The target was a carboxymuconolactone decarboxylase family protein from Enterobacterales.

Target sequence: MKKNGIIALMVMAFACCAAAKEDITARTYEDATFSNQRLSSDETGYLALPGEWAHQYGSGGSKVMHLDKTLAELIRLRVGQLDNCNYCVILHTKEALKLNIPQSKVFSLSTWQQSGLFDAREKAALLFAESVSQVDQHRIQPAFDGLKAAGFTAAETEELTNTVILMNIWSREFMVQGKTSAPPVE

Starting binder: DGARLVLRILGLDTDENYELLKEAMEETGMTPLDVLVWYTEVDPDSDISFKEAMEKFVEFFKVER

A model of the two together, with the target as the first chain:
């Protein structure tokens, strides 16, 4: 069975009537699909160097980190949100739920500053991750001091930094690729 | 061929794994970057074969028909 003609026609109809035809409430998180649109997948530097980094600091590679696994996953999800990386948000939302992070925390993450669901260590890490991701030179010193005040060790701080950097590498690579929530249909 | 490159990066470059990866990519419409990110960002609970990993990848990105 092919999706080619129906979705291609709906894309064309979207230019005319698609908003009236599509019920956004019928879409689910699991229905999202993605495609690369711009960079060649043959490029070793584009894939290989981040891949090596991901063996240590990616969610699947972080087994030996001192940084709490649940906290690291909240940070990965938050960086994905900040960078508007839809693939990252879908992937890390599912991973956070698999780690038994309560849905209430996942849903509240984008407004964490006003939420009582995040403790002092989590808020310190979130502020730091946002400061680094947004390249905020005015906030970075107080954010770093906040980590120390919340009891982060030097090892945990290094691991947090590299977790944030890796997520920003992924989000930028998806951005350059022009990832969308759905590929063109044949 | 980006599929071979991803397998080389992961240390999994065999002809069997190549065919499994290509099938998973075709079934999902996903790209080598998508697979590399997914494989390194999903925390496996236990040792799983590459075949099992690709089955999980397809289920993660399954498109209704």
């Amino acid at each position: 069975m092919k999706k080619n003609g129906i979705i291609a026609l709906m894309v064309m109809a979207f230019a005319c009537c698609a908003a009236a035809k599509e019920d956004i409430t019928a879409r689910t998180y699991e229905d999202a699909t993605f495609s690369n649109q711009r960079l060649s997948s043959d490029e070793t530097g584009y894939l290989a160097l981040p891949g090596e980094w991901a063996h240590q600091y990616g969610s699947g590679g972080s087994k030996v980190m001192h940084l709490d696994k649940t906290l690291a996953e909240l940070i990965r999800l938050r960086v994905g949100q900040l960078d508007n990386c839809n693939y990252c948000v879908i992937l890390h939302t599912k991973e956070a739920l698999k780690l038994n992070i309560p849905q209430s925390k996942v849903f509240s993450l984008s407004t964490w500053q006003q939420s009582g669901l995040f403790d002092a260590r989590e808020k310190a890490a979130l502020l730091f991750a946002e400061s680094v991701s947004q390249v905020d030179q005015h906030r970075i010193q107080p954010a770093f001091d906040g980590l120390k005040a919340a009891g982060f060790t030097a090892a945990e701080t290094e691991e947090l930094t590299n977790t944030v950097i890796l997520m920003n590498i992924w989000s930028r690579e998806f951005m350059v690729q022009g990832k969308t929530s759905a590929p063109p249909v044949e | 061929d980006g599929a071979r490159l991803v397998l080389r990066i992961l240390g999994l470059d065999t002809d069997e794994n190549y065919e499994l990866l290509k099938e998973a990519m075709e079934e999902t419409g996903m790209t080598p970057l998508d697979v590399l990110v997914w494989y390194t960002e999903v925390d496996p609970d236990s040792d799983i074969s590459f075949k099992e990993a690709m089955e999980k990848f397809v289920e993660f990105f399954k498109v209704e028909r």

All structures and changes in binding described here were computed, and none was measured.

## Step 1: position 37

Methionine was put in place of the binder's Val37, which rested against the target's Trp170 and Phe174 from helix 3. The replacement was predicted to be tolerated, without clear gain, so the starting design remained the template. Methionine kept those neighbors and reached Tyr87 and Leu91, suggesting room for a longer side chain.

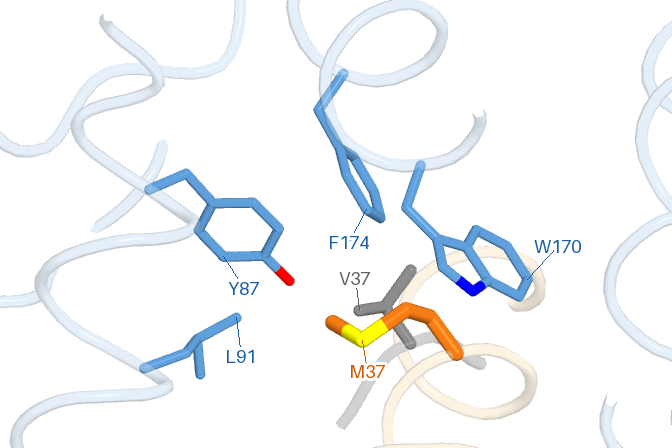
Methionine (orange) in place of Val37 (gray), with target residues Tyr87, Leu91, Trp170 and Phe174 (blue). Only one of the repeated predictions is pictured each time, with dashes for its possible hydrogen bonds; the text counts only contacts that most of the models share.

## Step 2: position 10

Histidine went in place of Leu10, a helix 1 residue lying against the target's His55. The calculation strongly disfavored it, and it was dropped. No reliable binding arrangement emerged; perhaps a polar ring could not reproduce leucine's nonpolar contact.

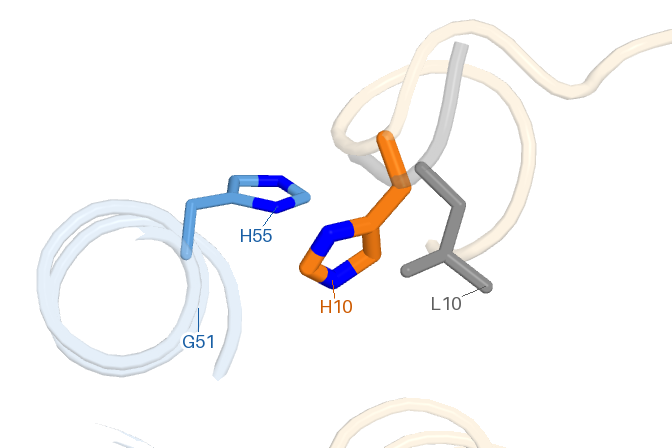
Histidine in place of Leu10, overlaid on the earlier pose, near target Gly51 and His55.

## Step 3: position 44

This step tried asparagine in place of Pro44, a loop residue touching the target's Gly60. It was predicted to be advantageous, and the variant became the template. Asparagine found no consistent partner, but the binder's Leu33 and Phe61 gained contacts with Glu173 and Ile90, respectively. Removing proline's backbone constraint may have let the loop relax, easing a like-charge encounter between binder Asp43 and target Glu95.

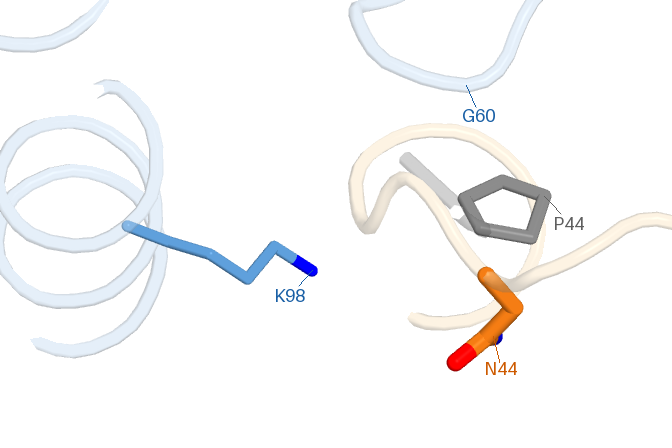
Asparagine in place of Pro44, with target Gly60 and Lys98.

## Step 4: position 64

Tryptophan was put in place of Glu64, which lay near the binder's end without a lasting target contact. The prediction was that this was very damaging, and the template was kept. Tryptophan met the target's Ile90, while the binder's Phe61 lost that contact and Ile9 left Leu47. The large ring may have displaced existing interactions in this design.

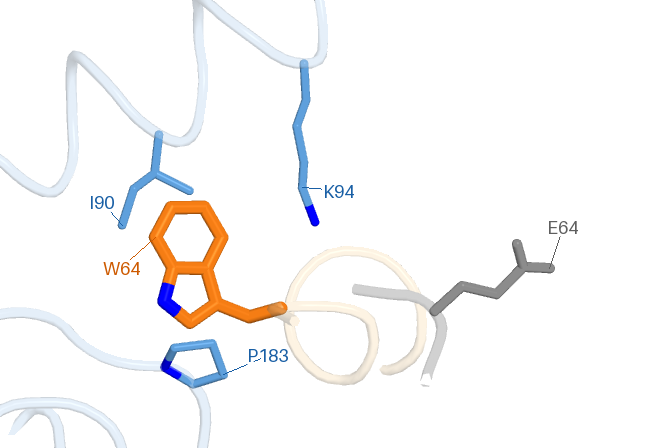
Tryptophan in place of Glu64, with the old binder overlaid on the new pose, near target Ile90, Lys94 and Pro183.

## Step 5: position 41

Arginine went in place of Glu41, which formed a salt bridge from helix 3 to the target's Arg76 and hydrogen bonds to Ser59 and Trp170. Strongly disfavored by the calculation, it was discarded. The binder could not be placed reliably, probably because an attraction to Arg76 had become a repulsion.

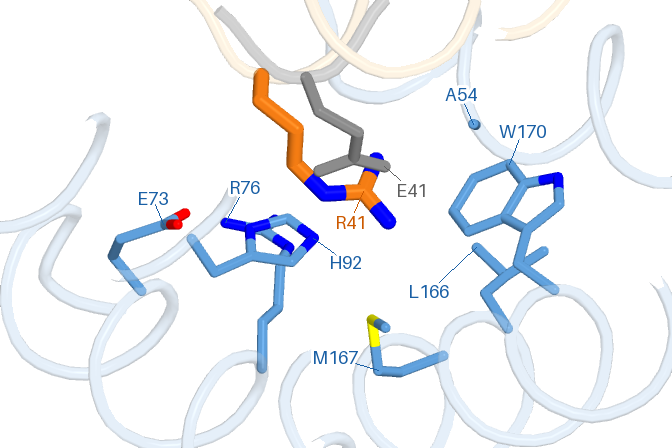
Arginine in place of Glu41, with target residues including Arg76, His92 and Trp170.

## Step 6: position 28

Serine was tried in place of Thr28, a helix 2 residue with no persistent target contact. This was predicted to be severely damaging and was not kept. Serine also lacked a partner, though the binder's Leu33 left the target's Glu173 and Val37 left Tyr87. The contacts offered no clear explanation for so large an effect.

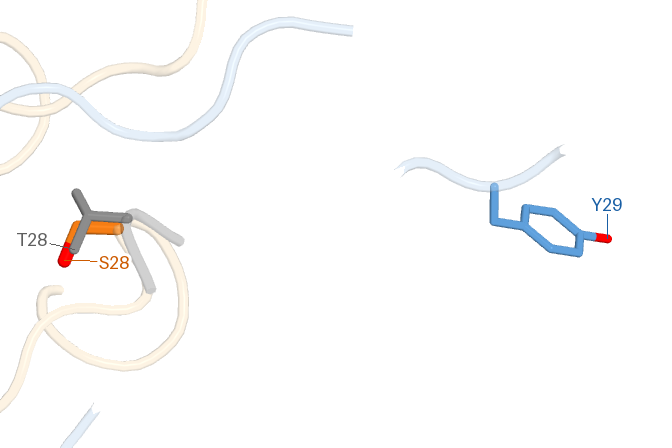
Serine in place of Thr28, with target Tyr29.

## Step 7: positions 5, 36 and 60

This step combined phenylalanine in place of Leu5, methionine in place of Leu36 and arginine in place of Phe60. Both leucines had touched the target's Leu47, with Leu5 also meeting Thr44 and Leu36 meeting Trp170. Phe60, in helix 4, had lain against Leu91 and Lys94.

The calculation strongly disfavored the combination, and the template stood. No dependable complex was modelled. A positive charge beside Lys94 was a plausible liability, but the replacements could not be judged separately.

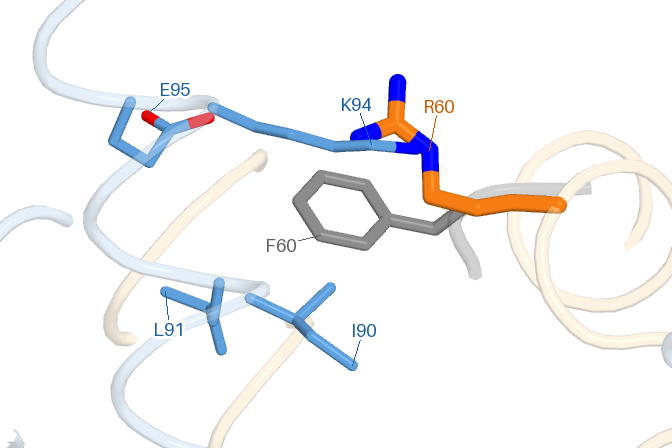
Arginine in place of Phe60, overlaid on the earlier pose, with target Ile90, Leu91, Lys94 and Glu95.

## Step 8: position 37

Tyrosine went in place of Val37, which now touched the target's Tyr87, Trp170 and Phe174. The calculation favored it, making this variant the template. Tyrosine retained those contacts, added Leu91, His92 and Met167, and hydrogen-bonded to His92. Its ring probably filled the largely nonpolar pocket while its hydroxyl found a polar partner. The whole binder also shifted, moving Leu5 away from the target's Thr44 and Leu47.

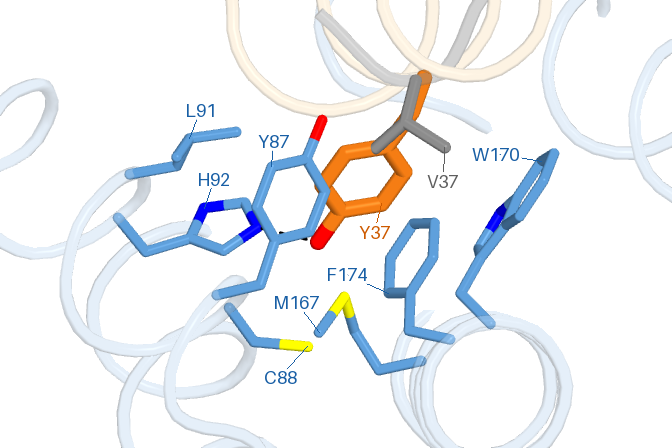
Tyrosine in place of Val37, among target residues including Tyr87, His92, Met167 and Trp170.

## Step 9: position 34

Tryptophan was put in place of Asp34, a helix 3 residue with a hydrogen bond to the target's Tyr87 and a salt bridge to Lys179. It was predicted to be highly damaging and was set aside. Tryptophan lay against the target's Phe34, Tyr87 and Phe174 and hydrogen-bonded to the Phe34 backbone. These contacts apparently could not make up for the lost charge pair and the binder's lost backbone bonds with target Ser59.

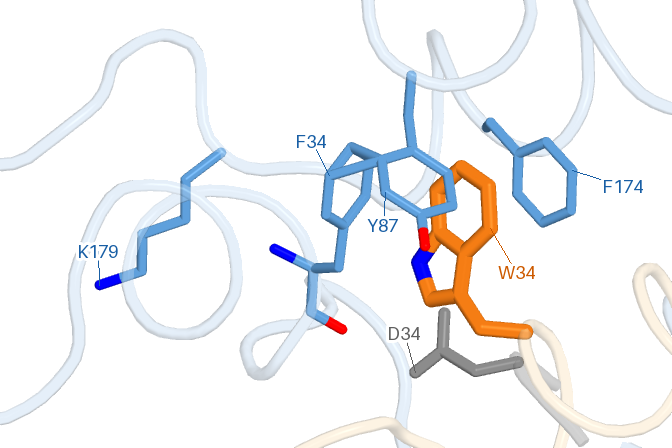
Tryptophan in place of Asp34, with target Phe34, Tyr87, Phe174 and Lys179.

## Step 10: positions 2, 9 and 41

Leucine went in place of Gly2, alanine in place of Ile9 and isoleucine in place of Glu41. Gly2 had made a backbone hydrogen bond to the target's Asp42, Ile9 had covered Ala48, Gly51 and Glu52, and Glu41 had paired with Arg76.

The set was strongly disfavored by the calculation and was dropped. No credible pose resulted. Losing the salt bridge and shrinking the side chain at position 9 could both have contributed.

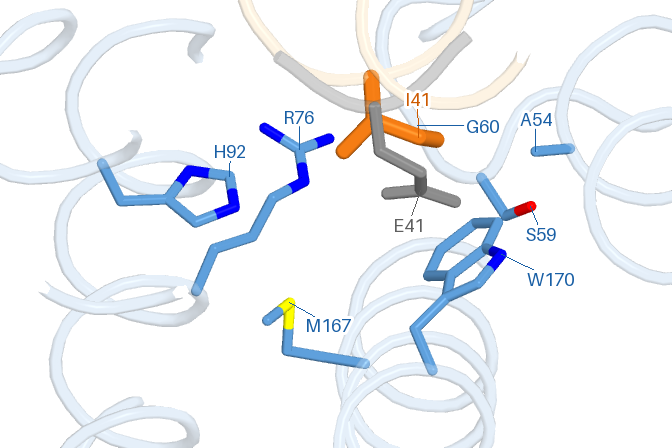
Isoleucine in place of Glu41, with target residues including Ser59, Arg76 and Trp170.

## Step 11: position 37

Methionine was tried in place of Tyr37, which occupied the target's pocket between Tyr87 and Trp170 and hydrogen-bonded to His92. The replacement was predicted to be very damaging, so tyrosine stayed. Methionine made the same contacts as in step 1, missing His92 and Met167. Having only matched valine before, it presumably gave up the depth and hydrogen bond that tyrosine supplied.

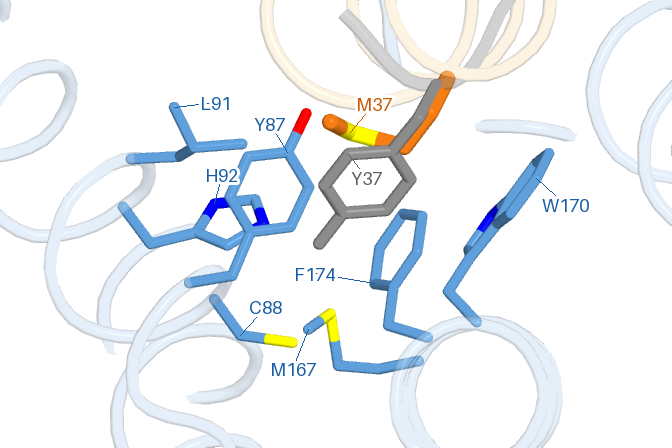
Methionine in place of Tyr37, with target residues including Tyr87, His92, Met167 and Trp170.

## Step 12: positions 37, 41 and 44

This step put isoleucine in place of Tyr37, glutamine in place of Glu41 and arginine in place of Asn44. Tyr37 and Glu41 had engaged the target's His92 and Arg76, respectively, while Asn44 by now hydrogen-bonded to Glu95 and touched Leu99.

The calculation weighed heavily against the combination, leaving the template unchanged. The binder's placement became uncertain. Removing both the pocket-filling ring and the negative charge was a likely cause, though no single replacement could be blamed.

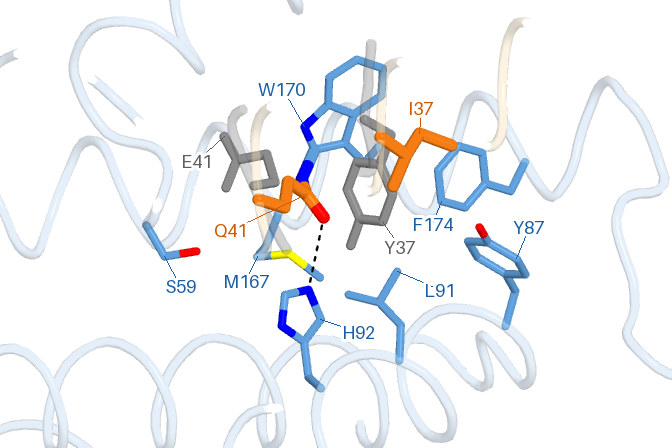
Glutamine in place of Glu41 and isoleucine in place of Tyr37, with target residues including Ser59, His92 and Trp170.

## Step 13: positions 9, 33 and 40

Arginine went in place of Ile9, serine in place of Leu33 and asparagine in place of Thr40. On the target, Ile9 had touched Ala48, Gly51 and Glu52; Leu33 had met Leu47, Trp170, Phe174 and Gln177; and Thr40 had rested against Ala54 and His55, with backbone bonds to Ser59 and Gly60.

Together they were predicted to be damaging and were not retained. Arginine kept only Ala48, serine only Leu47, and asparagine Ala54 and Gly60. The more polar set probably covered this surface less well.

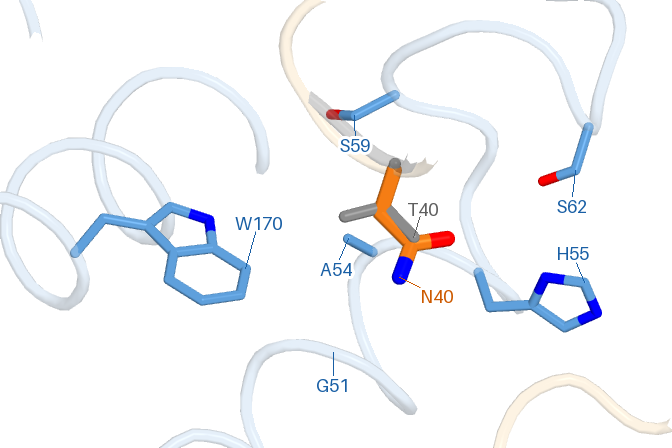
Asparagine in place of Thr40, with target residues including Ala54, His55 and Ser59.

## Step 14: position 30

Glutamine was put in place of Met30, a loop residue leaning on the target's Phe34. It was predicted to be tolerated, with no real advantage, so methionine stayed. Glutamine hydrogen-bonded to the target's Tyr87 and Phe34 backbone, apparently an even trade for the nonpolar contact.

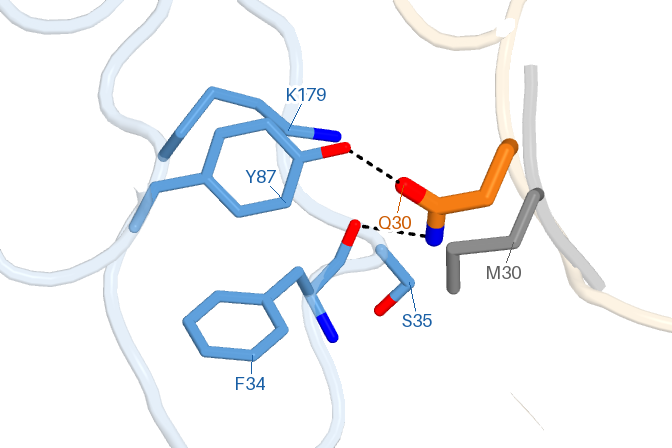
Glutamine in place of Met30, with target Phe34, Ser35, Tyr87 and Lys179.

## Step 15: positions 2, 59 and 64

Valine went in place of Gly2, arginine in place of Glu59 and tryptophan in place of Glu64. Gly2 had bonded through its backbone to the target's Asp42, Glu59 had grazed Lys94, and Glu64 had no regular partner.

The calculation favored this combination, which became the template. Valine touched the target's Gly45, while arginine and tryptophan made no lasting contacts. The binder's Leu33 and Leu36 both reached Ala48, and its Asp1 no longer sat close to the similarly charged Asp42. A subtle reseating may explain the gain, but no replacement could take individual credit. Trp64, damaging alone in step 4, was thus accommodated in a different context.

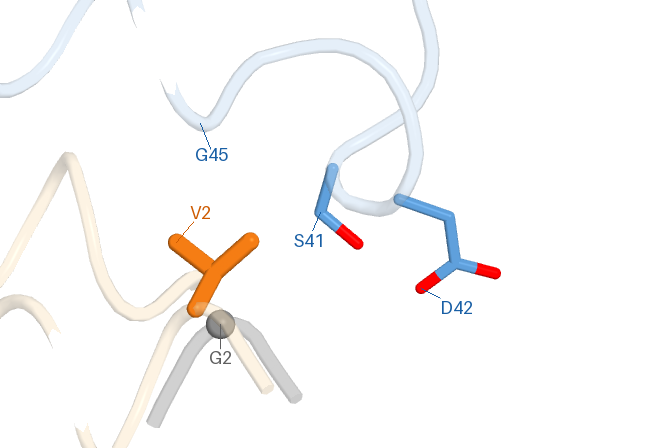
Valine in place of Gly2, with target Ser41, Asp42 and Gly45.

## What the predictions favored

The best design overall came from step 15 and carried Val2, Tyr37, Asn44, Arg59 and Trp64. It was strongly favored over the start, with a confidently modelled interface.

Final binder: DVARLVLRILGLDTDENYELLKEAMEETGMTPLDVLYWYTEVDNDSDISFKEAMEKFVRFFKVWR

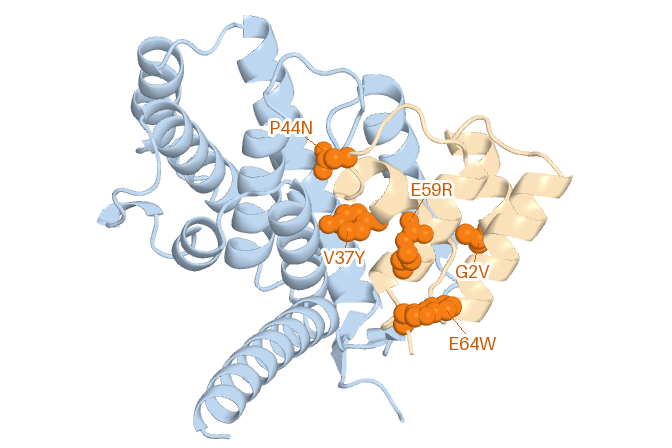
The final complex, with the target in pale blue, the binder in pale orange and side chains differing from the start as orange spheres.

The predictions favored an interface centered on binder helix 3. Position 37 did best with tyrosine, filling the pocket and hydrogen-bonding to the target's His92. Acidic side chains suited positions 34 and 41, opposite the target's Lys179 and Arg76. Around this core, nonpolar binder residues covered the target: Leu10 at His55, Ile9, Leu33 and Leu36 around Ala48, and Phe60 and Phe61 at Leu91, although of these only Leu10 was tested alone. Asparagine was preferred to proline at position 44, and position 30 accepted either methionine or glutamine.

The predictions argued against losing either salt bridge, shrinking Tyr37, making the nonpolar contacts polar, or assuming that a residue without target contacts, such as Thr28, was free to change.